Engineer: The target is the glycine cleavage system transcriptional repressor from Halorhodospira halochloris, possibly just one domain of it. The site is mostly a face of beta strands, bordered by a loop and a helix, and the design is a 63-residue minibinder.

Target sequence: MKNLIVITALGEDRPGIIRNLSSAISETGSNIEDCRLSILGKEVALMMMVSGRWNELAKLESSLPNCAKRMGMDIQIRRTEAQEQGGQLLPYSVEVIALDAPGIVAQLTEFFASRDINIREMNTSNYTTSGTGTIMFSLQLTIDVPAGIHISTLRDEFMSFCDQLNLDSIMEPAK

Starting binder: SEEKERPFVLLYIRILANKIRRYPSEEARRILARYEEIKADPSIPLDELKAFLETQQQFLRSQ

Structure prediction before any mutation:
């Protein structure tokens, strides 16, 4: 009954991109369920989940490519479905601070992947200390922990893993 | 800028406070008491926050 599409868009950032895209969606009668946007360098990247009736989304799929082309945006559109739960998942927030070095993200994500723990969200940022000029790296994750996992054990293992890598970290329930 | 640096320093202070809680020493207790004061006062200057972060780092290195 309610249909879903996911839209991704990438192009050079300029004012009015979101307004133009949201107007095009609204004109079909479709609804924006979720939207995430980041400015990375000179580019803007966004992801949207849009819901509507089959014909409303078909109209949108037909019109969006031309709208995006006029704005200089590369888009992809995919039909999707709501995700079914395989079990109870509990969200946890993970924060890591380190000296900026290659391979940190790969090592941290491997820790969770090897335990079949999915990462729902990940953000990174850099910061230069004003005193020494040292470049620090910050990683924020939201992970979905299966209810059967003992969280105190997971937290202790992660802290030990980070300590061995000279990383400072914390793992707490997500709000 | 100072607006961007302040959130990073506060995050780092919070992470290190969590690590310091594992130590039962009187020095750890004093550091954590100061941390609670910092949490309660949003007006603390950035230079003072950075000095406190250095205190936390020195304590952990000494362990």
């Amino acid at each position: 009954m309610k249909n879903l599409i996911v839209i991704t868009a990438l192009g050079e950032d300029r004012p009015g991109i979101i307004r133009n895209l949201s107007s095009a969606i609204s004109e079909t009668g479709s609804n924006i369920e979720d939207c995430r946007l980041s400015i990375l360098g000179k580019e803007v990247a966004l992801m949207m989940m849009v819901s509507g009736r089959w014909n409303e989304l078909a109209k949108l799929e037909s019109s969006l490519p031309n709208c995006a082309k006029r704005m200089g945006m590369d888009i992809q559109i995919r039909r999707t479905e709501a995700q079914e739960q395989g079990g109870q998942l509990l969200p946890y927030s993970v924060e890591v601070i380190a000296l900026d070095a290659p391979g940190i993200v790969a090592q941290l994500t491997e820790f969770f992947a090897s335990r079949d723990i999915n990462i729902r969200e990940m953000n990174t940022s850099n910061y230069t200390t004003s005193g020494t000029g040292t470049i620090m790296f910050s990683l924020q994750l939201t992970i979905d922990v299966p209810a059967g996992i003992h969280i105190s054990t997971l937290r202790d293992e992660f802290m030990s893993f980070c300590d061995q890598l000279n990383l400072d970290s914390i793992m707490e329930p997500a709000k | 800028s100072e607006e961007k640096e302040r959130p990073f320093v506060l995050l780092y202070i919070r992470i290190l406070a969590n690590k310091i809680r594992r130590y039962p020493s009187e020095e750890a207790r004093r550091i954590l008491a100061r941390y609670e004061e910092i949490k309660a006062d949003p007006s603390i200057p950035l230079d003072e926050l950075k000095a406190f972060l250095e205190t936390q780092q020195q304590f952990l290195r000494s362990q």

Analyst: All structures and effects on binding here come from computed models of the complex, not from measurement. The binder lays its first helix across those strands, while its third approaches the loop. Every residue we name from 95 upward is the target's, and lower numbers are the binder's. Each candidate is compared with the baseline, the best design so far.

Engineer: In helix 1, R14 forms salt bridges with the target's E95 and E172. What does R14->K do?

Analyst: Predicted affinity holds steady. Lysine keeps the E172 bridge but not the one to E95, while I15 loses touch with E95 and L16 with D168. The remaining charge pair seems sufficient, and the baseline stays.

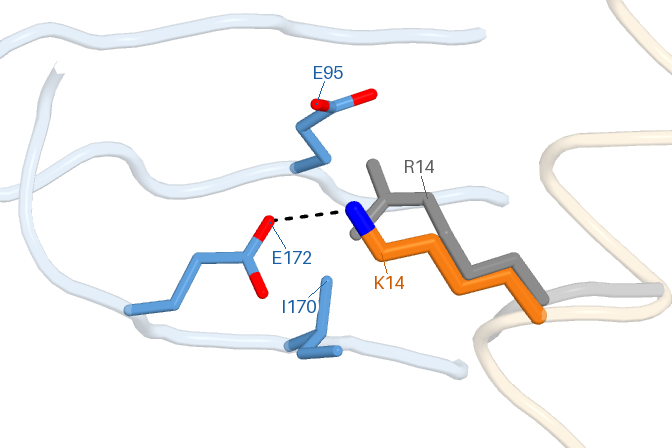
R14->K beside target E95, I170 and E172, with the old side chain gray, the new one orange and target residues blue. The close-ups each come from a single predicted structure, whose polar contacts are dashed; a bond that most other predictions lack is treated as absent in the text.

Engineer: R22, further along that helix, only grazes the target's M159. How about R22->Y?

Analyst: It is predicted to bind about as well. The ring rests against M159, but this peripheral contact apparently adds little, so R22 remains.

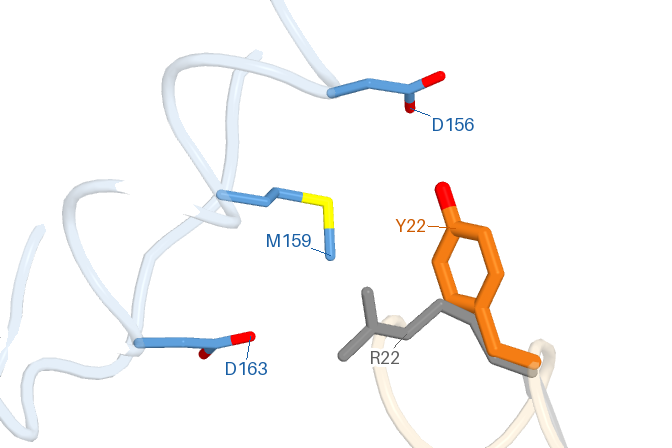
R22->Y with target D156, M159 and D163.

Engineer: I15 nestles among the target's E95, I97, D168, S169 and I170. What happens with I15->V?

Analyst: Predicted affinity is essentially unchanged. Valine loses only E95, so a shorter branched side chain probably still covers the important part of this patch. The baseline keeps I15.

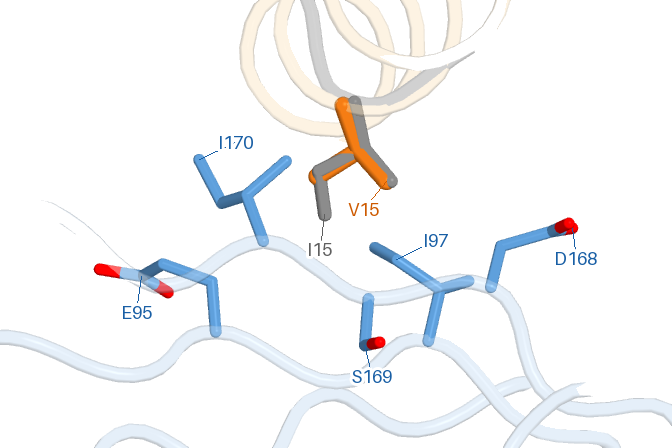
I15->V with target E95, I97, D168, S169 and I170.

Engineer: N18 lies against the target's I170, and K50, in helix 3, hydrogen-bonds to S130 in the target loop. What of N18->D with K50->I?

Analyst: The pair leaves predicted affinity where it was, and neither is kept. Aspartate, similar in shape to asparagine, still meets I170, while isoleucine merely brushes S130. That hydrogen bond looks dispensable here, although the edits could offset each other.

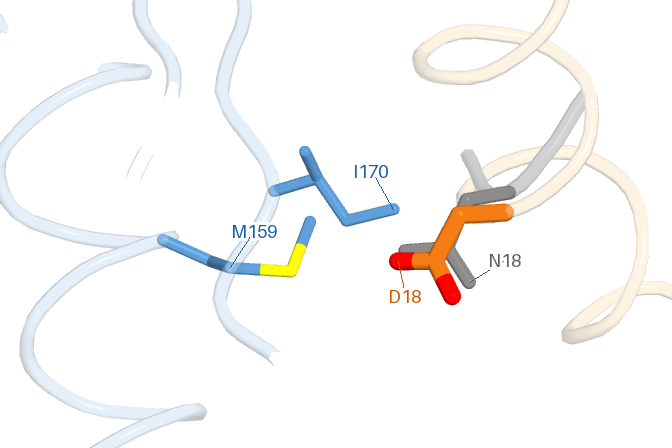
N18->D with target M159 and I170.

Engineer: Next comes N18->E with R22->K, at the positions touching I170 and, faintly, M159.

Analyst: There is no real shift in predicted affinity, so the baseline stands. Glutamate maintains the I170 contact, K22 has no lasting partner, and the binder's K4 picks up Y127. This end of the helix seems to tolerate these polar swaps.

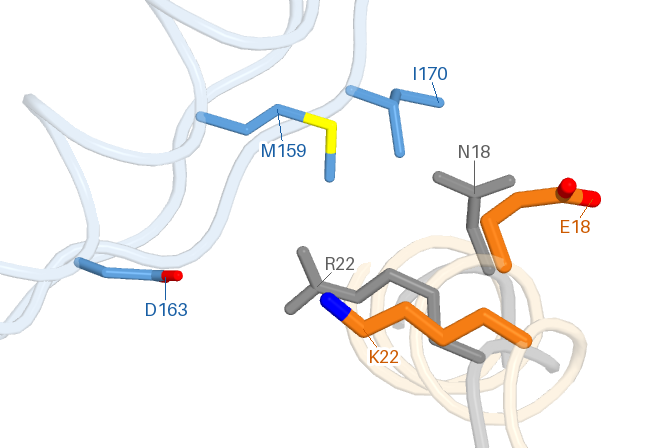
N18->E and R22->K with target M159, D163 and I170.

Engineer: F8 sits against the target's Y127 and S138, and K19 forms salt bridges with D163 and D168. How does F8->W with K19->E fare?

Analyst: Predicted affinity falls, and both are dropped. The model cannot place this binder reliably. Glutamate might be repelled by the aspartates, or tryptophan might be too bulky, but the effects cannot be separated.

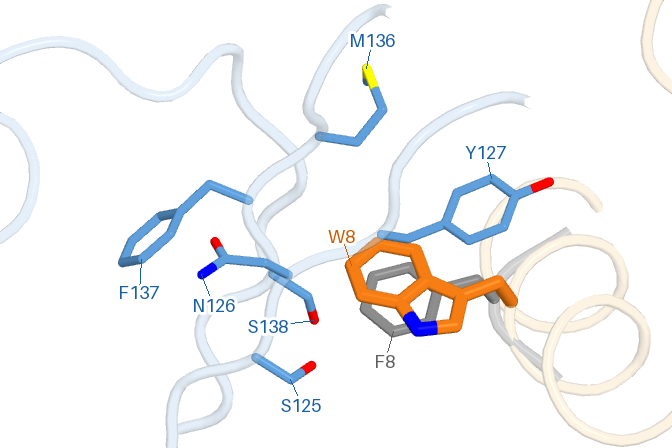
F8->W with target S125, N126, Y127, M136, F137 and S138.

Engineer: Y12 touches the target's I97, M136 and D168, and hydrogen-bonds to D168. I15 covers the neighboring patch. What about Y12->I with I15->Y?

Analyst: That candidate is predicted to bind far worse, with no trustworthy placement, and is set aside. Isoleucine cannot make the side-chain hydrogen bond, and tyrosine may crowd a spot that accepts isoleucine or valine. Either could be responsible.

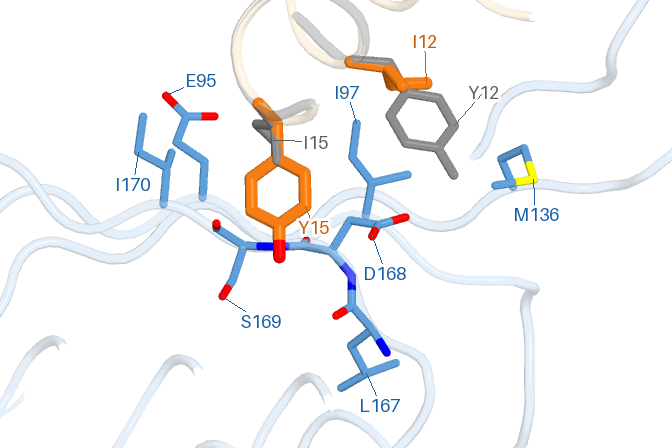
I15->Y and Y12->I, laid onto the earlier design's pose, with target E95, I97, M136, L167, D168, S169 and I170.

Engineer: And K19->Y alone, replacing the lysine that pairs with D163 and D168?

Analyst: Predicted affinity drops sharply, and the binding position becomes uncertain. Both candidates that remove this positive charge lose ground, which suggests the acidic patch needs a cationic partner. K19 stays.

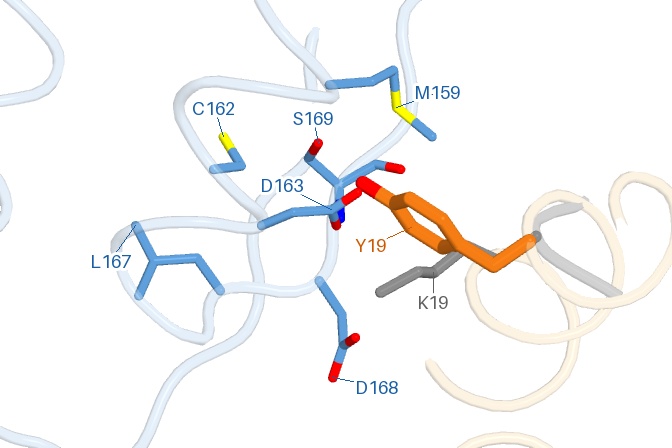
K19->Y, laid onto the earlier design's pose, with target M159, C162, D163, L167, D168 and S169.

Engineer: E5, early in helix 1, leans on the target's Y127 and hydrogen-bonds to it and to S130. What does E5->Y give?

Analyst: About the same predicted affinity, so E5 remains. Tyrosine lies against Y127 without those hydrogen bonds, and K50 also loses its bond to S130. Aromatic packing may make up for the lost polar contacts.

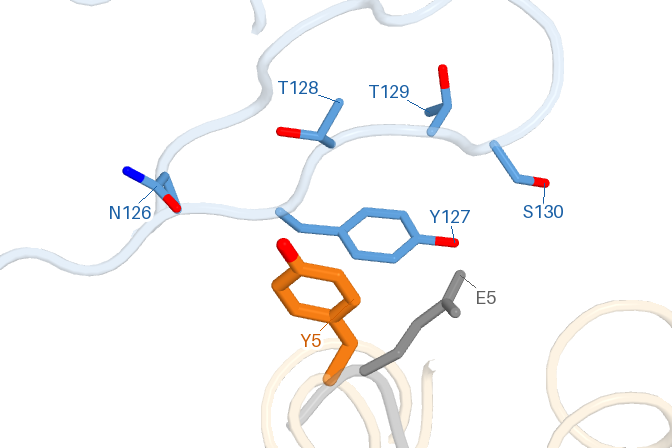
E5->Y with target N126, Y127, T128, T129 and S130.

Engineer: L46, in helix 3, has no persistent contact with the target. What about L46->F?

Analyst: Predicted affinity rises substantially, and this becomes the baseline. The phenylalanine itself only skims S130. E5, however, gives up its hydrogen bond to Y127, settles against T129 and S130, and gains a bond to the S130 backbone. The larger side chain may act indirectly, helping seat the binder against the loop.

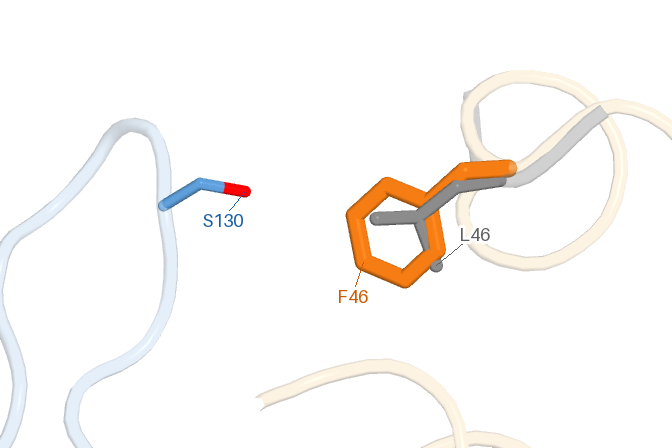
L46->F with target S130.

Engineer: In this baseline, F8 touches the target's S125, Y127 and S138. What happens with F8->A?

Analyst: Predicted affinity decreases steeply, and no reliable complex emerges. A methyl group presumably leaves bare the surface that the ring covers. The edit is discarded.

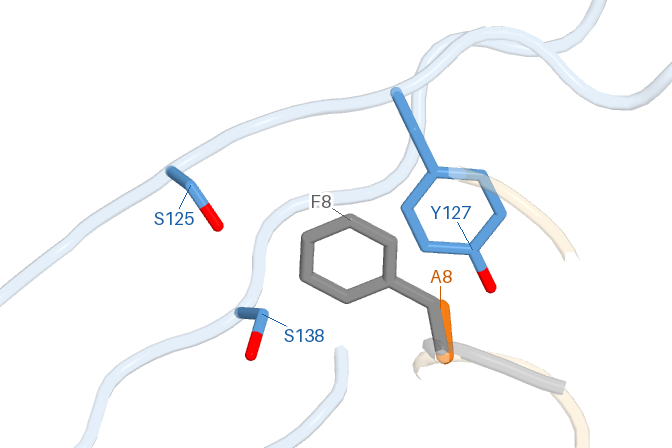
F8->A with target S125, Y127 and S138.

Engineer: Y12 now touches I97 and D168, still hydrogen-bonding to the latter, and N18 meets I170. How about Y12->L with N18->S?

Analyst: The pair is predicted to bind much worse and is not kept. Leucine touches the same residues without the hydrogen bond, and serine hardly reaches I170. F8 gains N126, but I15 loses E95, L16 loses D168, and K50 loses a bond to the S130 backbone. The missing bond to D168 is a plausible cause, though serine may contribute.

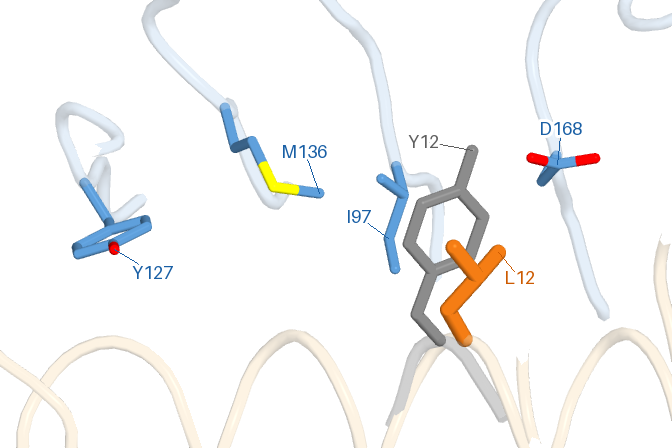
Y12->L with target I97, Y127, M136 and D168.

Engineer: Take F8->Y with K50->R. F8 lies on S125, Y127 and S138, and K50 hydrogen-bonds to both the side chain and backbone of S130.

Analyst: Predicted affinity increases, and both edits join F46 in the baseline. Tyrosine stays against Y127 and S138 and adds a hydrogen bond to S125. Arginine bonds to S130, though not to its backbone. E5 packs less closely with S130, and R22 loses a salt bridge it had formed with the target's D156. The new hydroxyl is an appealing explanation, but neither edit is isolated.

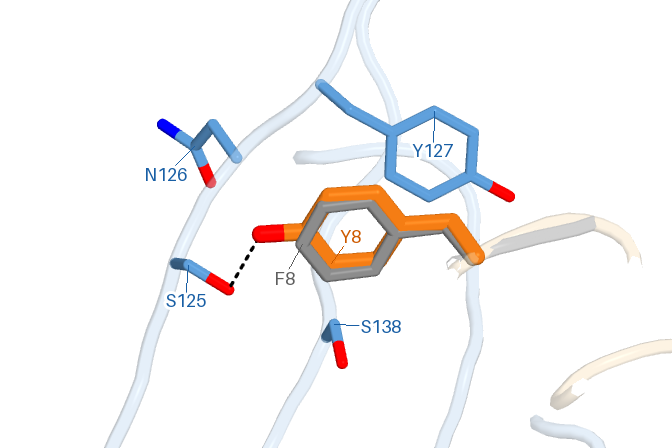
F8->Y with target S125, N126, Y127 and S138.

Engineer: What about Y12->H by itself, where tyrosine touches I97 and hydrogen-bonds to D168?

Analyst: It is predicted to bind better, so H12 is carried forward. Histidine keeps the same contacts, hydrogen bond included, so they do not explain the gain. A smaller ring that can still donate to D168 may simply fit more comfortably.

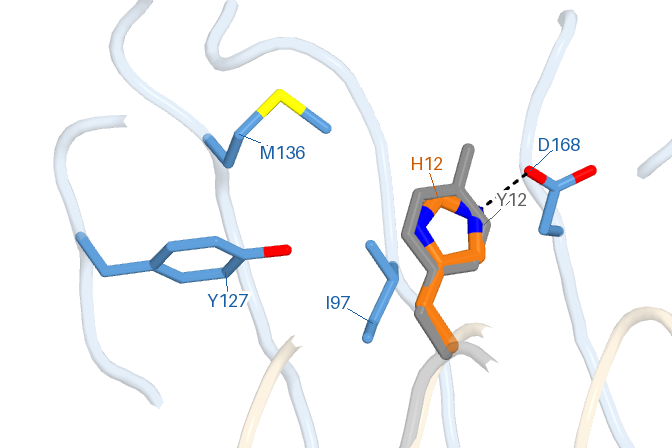
Y12->H with target I97, Y127, M136 and D168.

Engineer: Y8 bonds to S125 and rests against Y127 and S138. What does Y8->I do?

Analyst: Predicted affinity falls a long way, and Y8 stays. Isoleucine retains only Y127. Taken with the alanine result, this suggests that the surface calls for the reach and flat face of a six-membered ring.

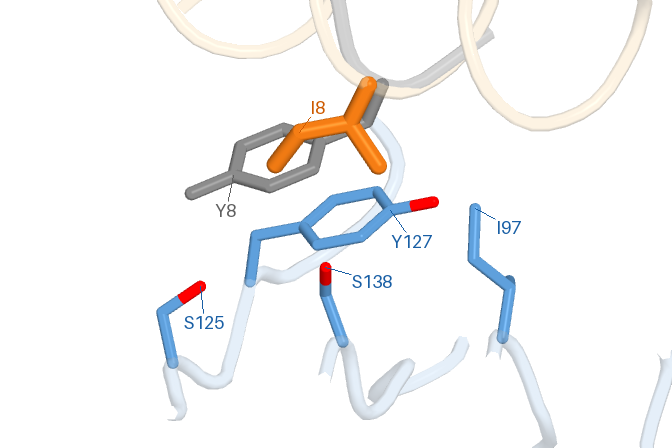
Y8->I with target I97, S125, Y127 and S138.

Engineer: E5 lies against Y127 and T129 and hydrogen-bonds to the side chain and backbone of S130. And E5->P?

Analyst: Predicted affinity decreases, so the baseline is unchanged. Proline makes only glancing contact with Y127 and T128. R50 trades its S130 bond for one to the T129 backbone, and Y8 packs against S125. Losing glutamate's hold on the loop probably matters, and proline may also disturb the helix.

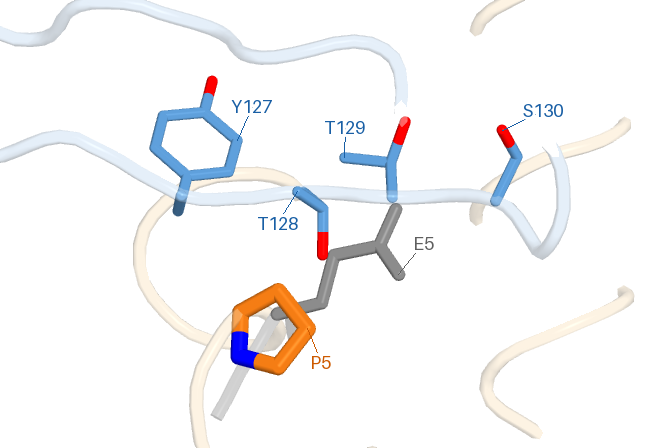
E5->P with target Y127, T128, T129 and S130.

Engineer: R22 is back to just brushing M159. How does R22->I fare?

Analyst: It is predicted to bind far worse, without a dependable placement, and R22 is retained. So faint a contact does not explain this, particularly as tyrosine and lysine are tolerated in the starting design. Isoleucine's branching close to the backbone might suit this helix poorly, but that is a guess.

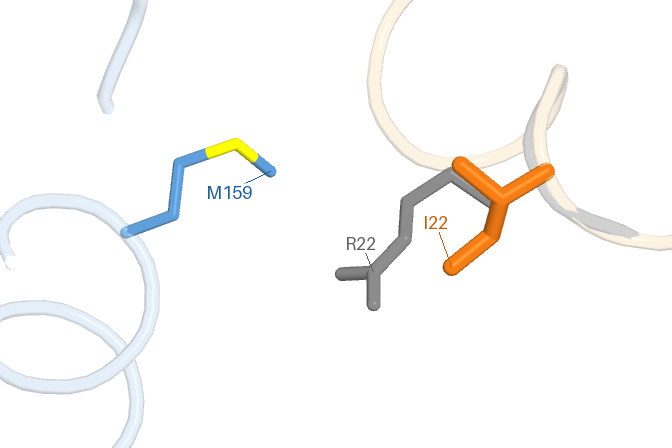
R22->I, laid onto the earlier design's pose, with target M159.

Engineer: What about E5->Y on the present baseline, where E5 touches Y127 and T129 and bonds to S130?

Analyst: Here predicted affinity falls heavily, and E5 stays. Tyrosine contacts Y127 and T128 and hydrogen-bonds to T128, while the binder's E2 reaches S130 and Y8 packs against S125. None of that appears to replace glutamate's bonds. The same edit is neutral in the starting design, so E5 probably matters more once it engages the S130 backbone.

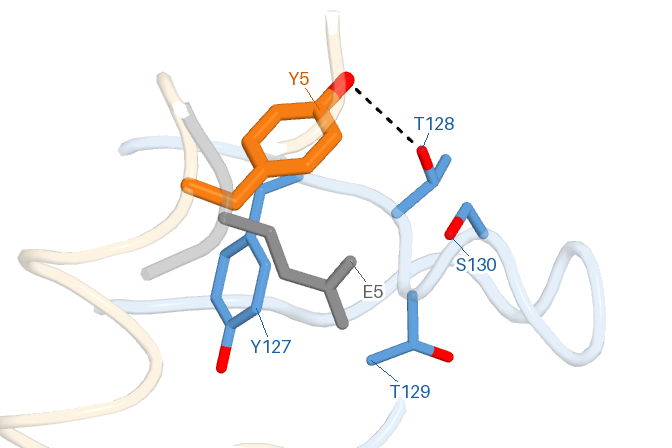
E5->Y with target Y127, T128, T129 and S130.

Engineer: Which design comes out best overall?

Analyst: The one carrying L46->F, F8->Y, K50->R and Y12->H. It is predicted to bind far better than the start, with a confidently modelled interface.

Final binder: SEEKERPYVLLHIRILANKIRRYPSEEARRILARYEEIKADPSIPFDELRAFLETQQQFLRSQ

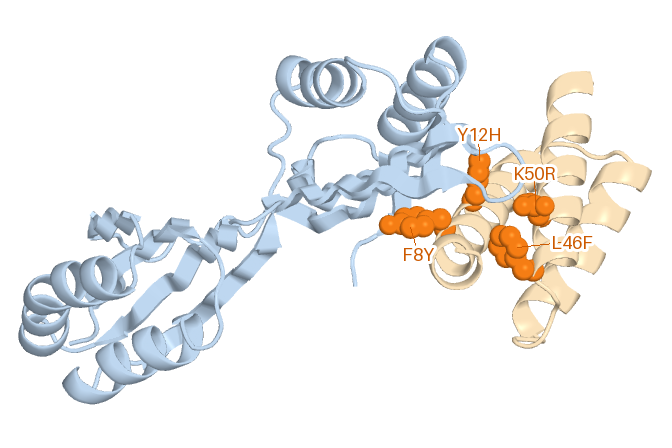
The whole final complex, with the target pale blue, the binder pale orange and side chains that differ from the start as orange spheres.

Engineer: So what does this target want from a binder?

Analyst: The predictions favor a helix that matches the strands' mix of greasy and polar groups. At binder position 8, they favor phenylalanine or tyrosine against Y127 and S138, with tyrosine also bonding to S125. Position 12 suits a ring that donates a hydrogen bond to D168, histidine above tyrosine. L11 and a compact branched residue at 15 cover I97, with 15 also reaching I170. Positive charge belongs at 19, facing D163 and D168, while either arginine or lysine at 14 serves E172.

At the loop, they favor glutamate at 5 bonding to S130, with phenylalanine at 46 apparently supporting it. Arginine at 50 also bonds there, though its own benefit is unresolved.

They argue against alanine or isoleucine at 8, losing the charge at 19, isoleucine at 22, and proline or tyrosine at 5 once the loop is engaged. Aliphatic residues at 12, tyrosine at 15 and tryptophan at 8 are also suspect, but appear only in paired edits.